# Substitutions in a nanobody against UPF0235 protein CMJ49_00520

The target is UPF0235 protein CMJ49_00520, from Planctomycetota.

Target sequence: MPTSPIQPTDTGITLHVKVIPNASRDQIVGPIGDAIKIKVTAPPEAGKANAAVRNLLARALDPPPRNITVQSGSSQPQKRIAVDNITPQQAAALLNLQ

Starting nanobody, numbered sequentially along the chain: QVQLVESGGGLVQAGDSLRLSCAASGRASIVFLIGWFRQALGKEREFVAVISWNRGITYYTDSVKGRFTISRDNAKNTVYLQMNSLKPEDTAVYYCARSDSIDYERARDPSNYEYWGQGTQVTVSS

Predicted complex (target, then binder):
């Protein structure tokens, strides 16, 4: 069965994303398979893309960047992002995934 | 690939109300800013109002606060500008604009917006 890109945790959610660095604009594009496609202008090196993804998700979901961490996939396009202090229902609504 | 089509402009008298619509079509990001700019004859394009589509956060220029309301209809992919207590100085071409970057600090800056409609004329006579 296909799984949601949003999974609950004890403190919030994890979000499965597919990140495209070196894009022309920062952008939360939308679902692709079991992930959310995200474009960032930042390059992939030295954590720059990861920082850009955290900041973009903070703007979209409202938790501050300190509540958003790259849980796995730091050096990979496909990443799992922990987001604290948000429910799966809130995140789905804010990402227009319902 | 995003297309924005404004409608609802016209000639009205001072004190009247008017509602502008901006219908969006085409494939785009699921998170974005969308709003209204206006340009009076001989003047620079200026910010009017914007809404974050996913969060519903609104920003207004000071001269329209309390008179104009921006809103959205997700089912119709449409944003509205309700303009009440219209004044002759509100006369302008009104442009719908959209930004996929959701940069709130640049929400008032026309250069932050990559998609624009063709505009709809609003004329307010005394």
């Amino acid at each position: 069965m296909p799984t949601s890109p949003i999974q609950p945790t004890d403190t919030g959610i994890t979000l499965h994303v597919k990140v495209i660095p070196n894009a022309s604009r920062d952008q939360i594009v939308g679902p692709i398979g079991d992930a959310i496609k995200i474009k960032v202008t930042a390059p992939p090196e030295a954590g720059k893309a990861n920082a850009a993804v955290r900041n973009l998700l903070a703007r979209a979901l409202d938790p501050p960047p300190r509540n958003i961490t790259v849980q796995s996939g730091s050096s990979q396009p496909q990443k799992r992002i922990a987001v604290d202090n948000i429910t799966p229902q809130q995140a789905a609504a804010l990402l227009n995934l319902q | 690939q995003v297309q924005l089509v404004e409608s609802g402009g016209g000639l009205v008298q001072a004190g009247d109300s008017l509602r502008l619509s901006c219908a969006a079509s085409g494939r785009a990001s699921i998170v974005f800013l969308i709003g209204w700019f206006r340009q009076a004859l001989g003047k620079e394009r200026e910010f009017v109002a914007v809404i974050s589509w996913n969060r519903g956060i609104t920003y207004y220029t000071d001269s329209v606060k309390g008179r104009f309301t921006i809103s959205r209809d997700n089912a119709k992919n449409t944003v509205y500008l309700q303009m009440n207590s219209l004044k002759p100085e509100d006369t302008a071409v009104y442009y719908c604009a959209r930004s996929d970057s959701i940069d709130y600090e640049r929400a008032r800056d026309p250069s932050n917006y990559e998609y624009w409609g063709q505009g709809t004329q609003v004329t307010v006579s005394s």

Every structure described here, and every gain, loss or tie in binding, is a computational estimate rather than a measurement.

1. What does S29Y + S101W do to the starting nanobody, our first reference? Predicted affinity decreases sharply. In CDR1, S29 hydrogen-bonds to target Q27, while S101 in CDR3 only grazes target R25 and D26. The candidate has no reliable docked position. Large rings may not fit where the serines sit, though either substitution could be responsible.

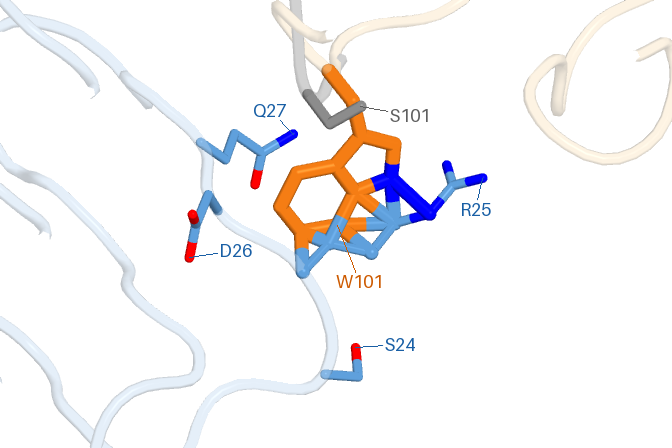
S101W beside target S24, R25, D26 and Q27, with the old side chain gray, the new one orange and target residues blue. Dashes in these pictures mark polar contacts in a single prediction; the text goes by what most predictions agree on, which may be fewer bonds.

2. How does A28G + I102V fare? It is predicted to improve binding and becomes the reference. Binder position 28 skims target V29 either way. V102 keeps the hydrogen bond from its backbone to target R59 but gives up isoleucine's packing against target L56, R59 and A60. These contacts do not explain the gain; a more flexible CDR1 or a less crowded CDR3 might.

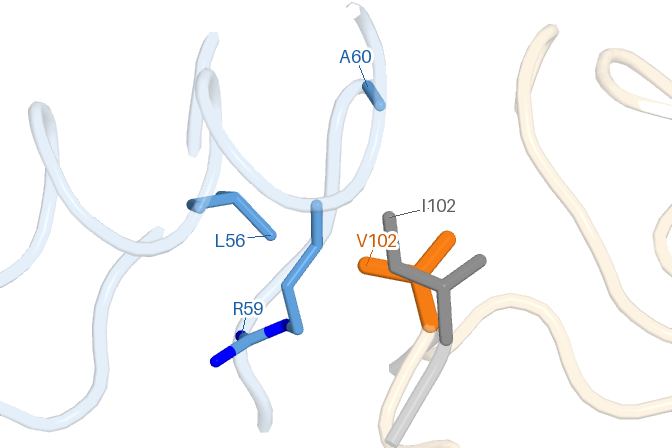
I102V with target L56, R59 and A60.

3. What comes of I30S + V102W? This is a poorer predicted binder. Serine keeps the backbone hydrogen bonds of binder position 30 but loses its packing on target I28 through P31 and L95. W102 lies against target I28, L56, R59 and A60, yet its backbone bond to R59 disappears, as do bonds from binder Y104 and N112. The extra bulk in CDR3 apparently cannot replace what is lost.

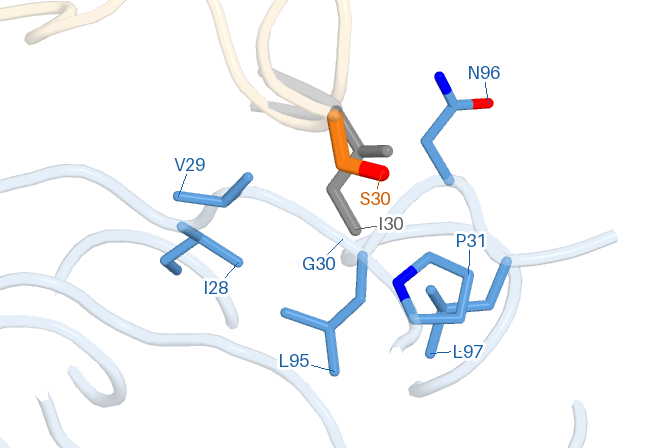
I30S with target I28, V29, G30, P31, L95, N96 and L97.

4. What about S99W, in CDR3? Predicted affinity increases, and the substitution is carried forward. Like serine, tryptophan hardly reaches target R25, so the effect looks indirect. Binder R106 no longer sits near the like charge of R25, and the D100 backbone bonds to that arginine as N112 lets go. Binder S29 and V102 also gain packing on target V29 and A60, respectively.

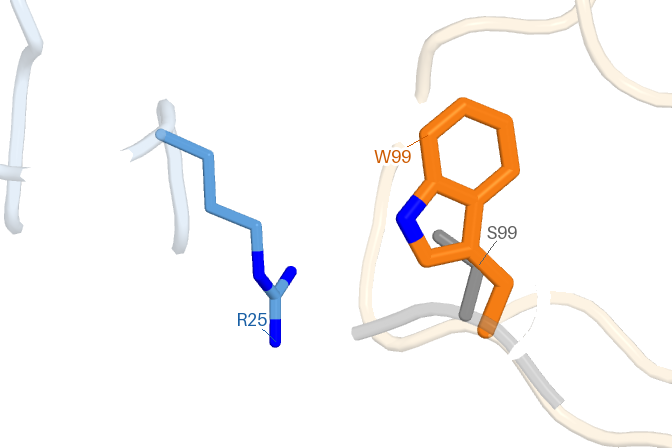
S99W with target R25.

5. How does S29A + N54F compare? The pair is predicted to impair binding severely. In the reference, S29 bonds to target Q27, and N54 in CDR2 rests on target L94 while bonding to its backbone. Neither new side chain can make such a hydrogen bond, which may be why no convincing complex emerges.

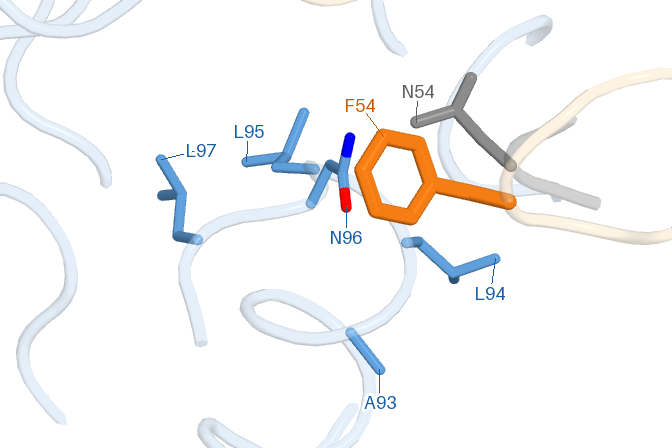
N54F, overlaid on the earlier design's pose, with target A93, L94, L95, N96 and L97.

6. What happens with I30L + D100R? The result is a far poorer predicted binder, with no dependable placement on the target. I30 nestles against target I28 through P31, L95 and L97, where leucine's different branching may fit less well. D100 bonds through its backbone to target R25, so arginine would bring positive charge close to positive charge. The two effects cannot be separated.

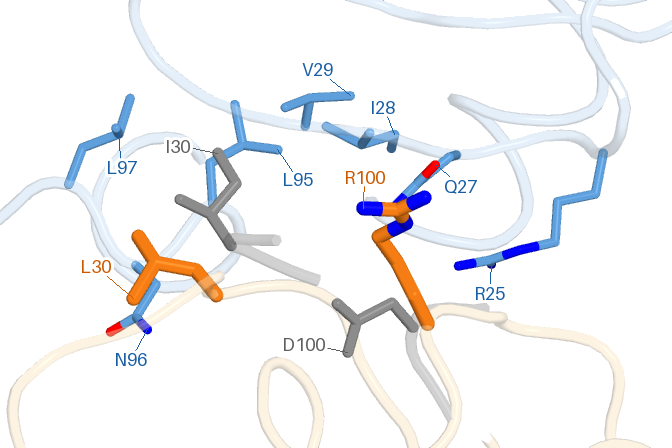
I30L + D100R, overlaid on the earlier design's pose, with target R25, Q27, I28, V29, L95, N96 and L97.

7. What does N54F + R55S do in CDR2? Predicted affinity decreases steeply, and the model cannot settle on a binding mode. The pair removes the N54 amide that bonds to target L94, along with the arginine that forms a salt bridge with target D62 and bonds to the backbone of target R59. CDR2 probably depends on these polar attachments.

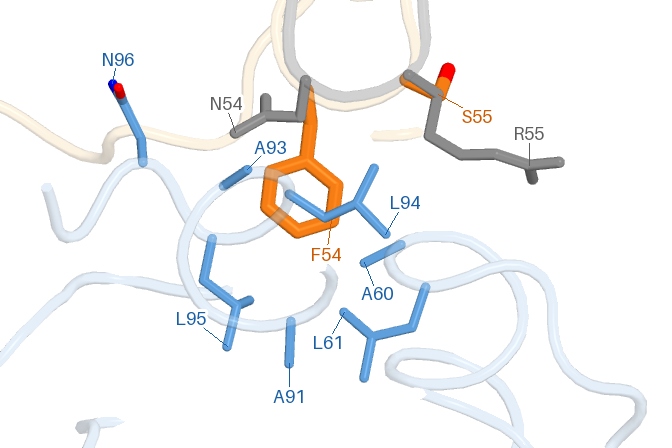
N54F + R55S, overlaid on the earlier design's pose, with target A60, L61, A91, A93, L94, L95 and N96.

8. And D100K + E105Q, in CDR3? These substitutions are predicted to impair binding greatly, leaving no trustworthy complex. D100 lies by target R25, and E105 forms a salt bridge with target R59. Removing both acids and adding a lysine makes the loop more positive, a likely mismatch for a surface bearing these arginines.

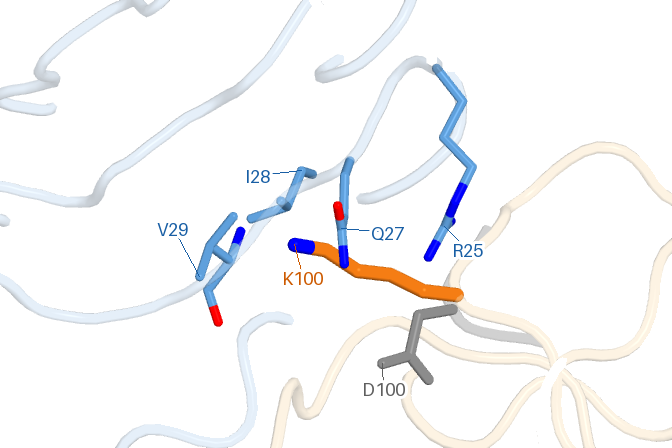
D100K, overlaid on the earlier design's pose, with target R25, Q27, I28 and V29.

9. What is the effect of V31I + V102I? Predicted affinity decreases. I31 reaches target L95 as well as I28, and I102 makes the contacts that valine now makes with target L56, R59 and A60. Binder N54 gains a bond to the backbone of target A60, but binder I30 loses its backbone pairing with target I28. The larger side chains may nudge CDR1 out of alignment.

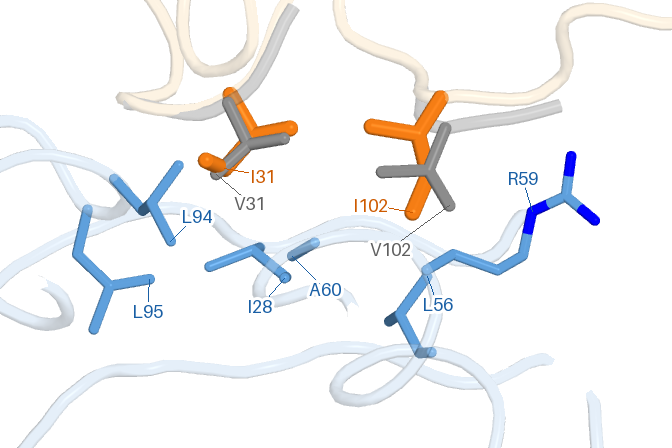
V102I + V31I with target I28, L56, R59, A60, L94 and L95.

10. How does S29K + D100P turn out? It is a much poorer predicted binder, and its position on the target is uncertain. Lysine replaces a compact residue that bonds to target Q27 and touches V29. Proline stiffens CDR3, removes a negative charge and has no backbone NH, any of which could upset the contact that position 100 makes with target R25.

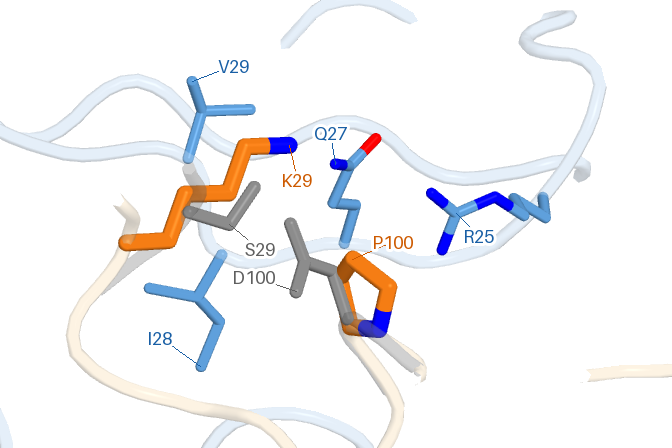
S29K + D100P, overlaid on the earlier design's pose, with target R25, Q27, I28 and V29.

11. What follows from S52I + W99S? This is a better predicted binder and the new reference. The restored S99 now hydrogen-bonds to target R25, while the D100 backbone stops doing so. V102 trades packing on target R59 and A60 for packing on Q27 and a backbone pairing with D26, and binder Y104 settles against R59. Position 52, in CDR2, has no lasting target contact before or after. Yet I52 is the only difference from candidate 2, which suggests that it helps indirectly, perhaps by shaping the loops.

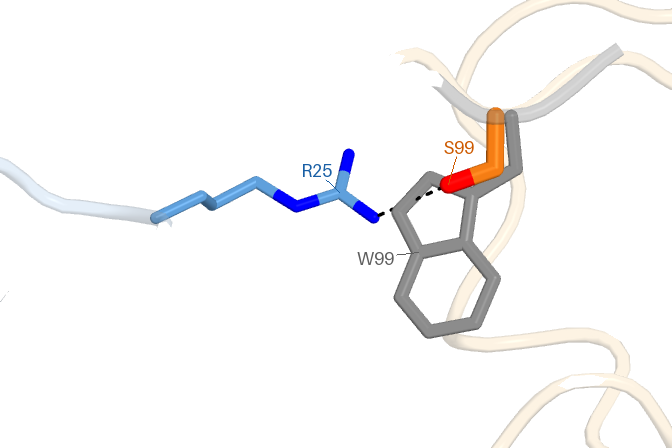
W99S with target R25.

12. Where does N54Y + Y104V lead? Predicted affinity decreases markedly. Y54 touches target A60 and L94 and bonds to the backbone of R59, but the bond to L94 is gone. Valine seems too short to replace the ring of Y104 against target R59, and makes no stable contact. Binder V102 also loses its hold on target D26 and Q27, so the damage may spread along CDR3.

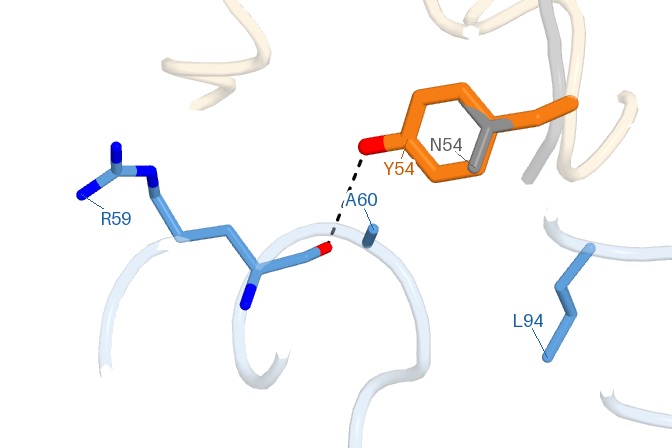
N54Y with target R59, A60 and L94.

13. What does D100N do on its own? It is predicted to impair binding. Both residues merely brush target D26 and Q27, so direct contacts offer no explanation. Since asparagine is nearly the same shape as aspartate, the negative charge probably matters, either near target R25 or within the loop. That fits the outcomes of the candidates carrying arginine, lysine or proline here.

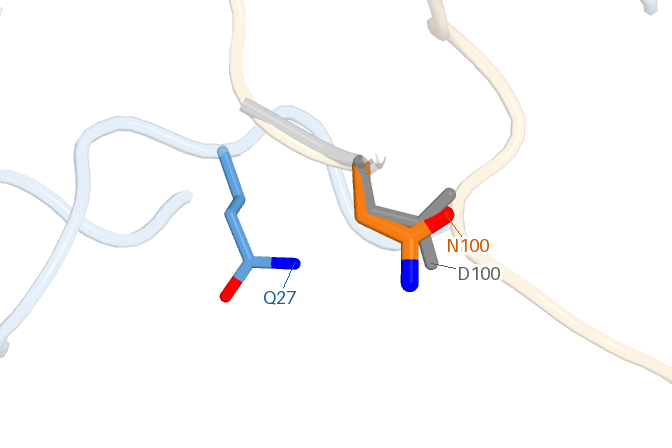
D100N with target Q27.

14. How about V31I + E114D? Predicted affinity is essentially unchanged, and the reference stays. I31 again adds contact with target L95, and the shorter D114 in CDR3 preserves the salt bridge to target R25. Binder I30 exchanges packing on target L97 for a backbone bond to N96. The tie hints that V102I was the costly half of candidate 9, though the backgrounds differ.

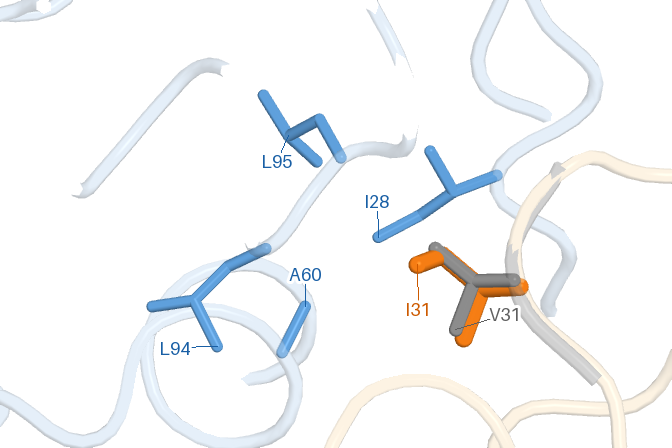
V31I with target I28, A60, L94 and L95.

15. What does N54D change? It is predicted to impair binding strongly. Aspartate loses the hydrogen bond and packing with target L94 and touches N96 instead, while binder R55 loses its salt bridge to target D62. Asparagine can donate a hydrogen bond to a backbone carbonyl, whereas a charged aspartate cannot. Losing this amide bond to L94 could also explain the phenylalanine and tyrosine candidates.

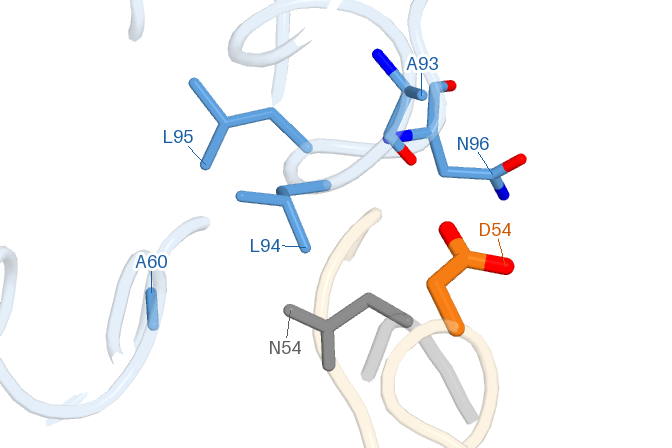
N54D with target A60, A93, L94, L95 and N96.

16. And S29T? Predicted binding stays about level, so serine is retained. Threonine keeps the contact with target V29 and adds packing on Q27. A small hydroxyl-bearing side chain appears to suit this spot, with no evident benefit from the extra methyl group.

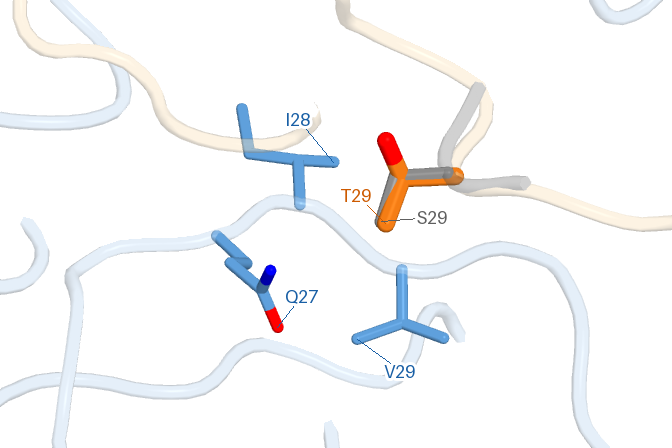
S29T with target Q27, I28 and V29.

17. What results from V31N + N112Y? The candidate is a far poorer predicted binder, without a credible docked structure. V31 offers a nonpolar surface to target I28, which asparagine would match badly. N112, in CDR3, holds target R25 through both backbone and side chain, an arrangement a bulky tyrosine could disrupt. Either loss may be enough.

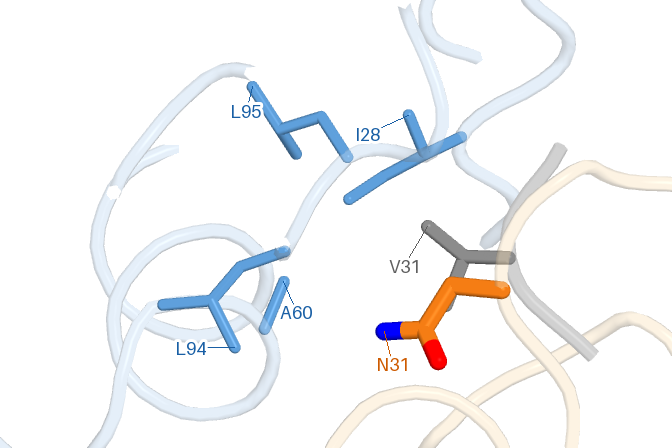
V31N, overlaid on the earlier design's pose, with target I28, A60, L94 and L95.

The best design overall is candidate 11, which carries A28G + S52I + I102V, with position 99 back at serine. It is a far better predicted binder than the starting nanobody, and its interface is modelled with confidence.

Final sequence: QVQLVESGGGLVQAGDSLRLSCAASGRGSIVFLIGWFRQALGKEREFVAVIIWNRGITYYTDSVKGRFTISRDNAKNTVYLQMNSLKPEDTAVYYCARSDSVDYERARDPSNYEYWGQGTQVTVSS

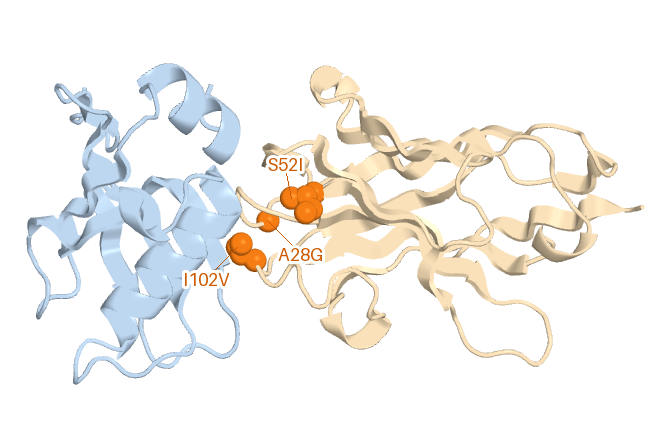
The whole final complex, with the target pale blue, the binder pale orange and side chains that differ from the start as orange spheres.

So what does this target want from a binder? In CDR1, the predictions favor isoleucine at position 30, pairing its backbone with target I28 and V29 and packing toward target L95 and L97. Beside it, they favor a small serine or threonine at 29 and a branched nonpolar residue at 31 against target I28. In CDR2, they favor the N54 amide for the backbone of target L94, R55 for a salt bridge to target D62, and isoleucine at 52 as likely indirect support.

In CDR3, the preferred design places a compact valine at 102 against target Q27, I28 and L56, and the ring of Y104 against target R59. It surrounds target R25 with hydrogen bonds from S99 and N112 and an acid at 114, and keeps aspartate at 100.

The predictions argue most directly against an acid at binder position 54 and against neutralizing D100. Paired substitutions give less certain warnings against positive charge at 100, polar residues at 30 or 31, long side chains at 29, and bulky rings at 54, 101, 102 or 112.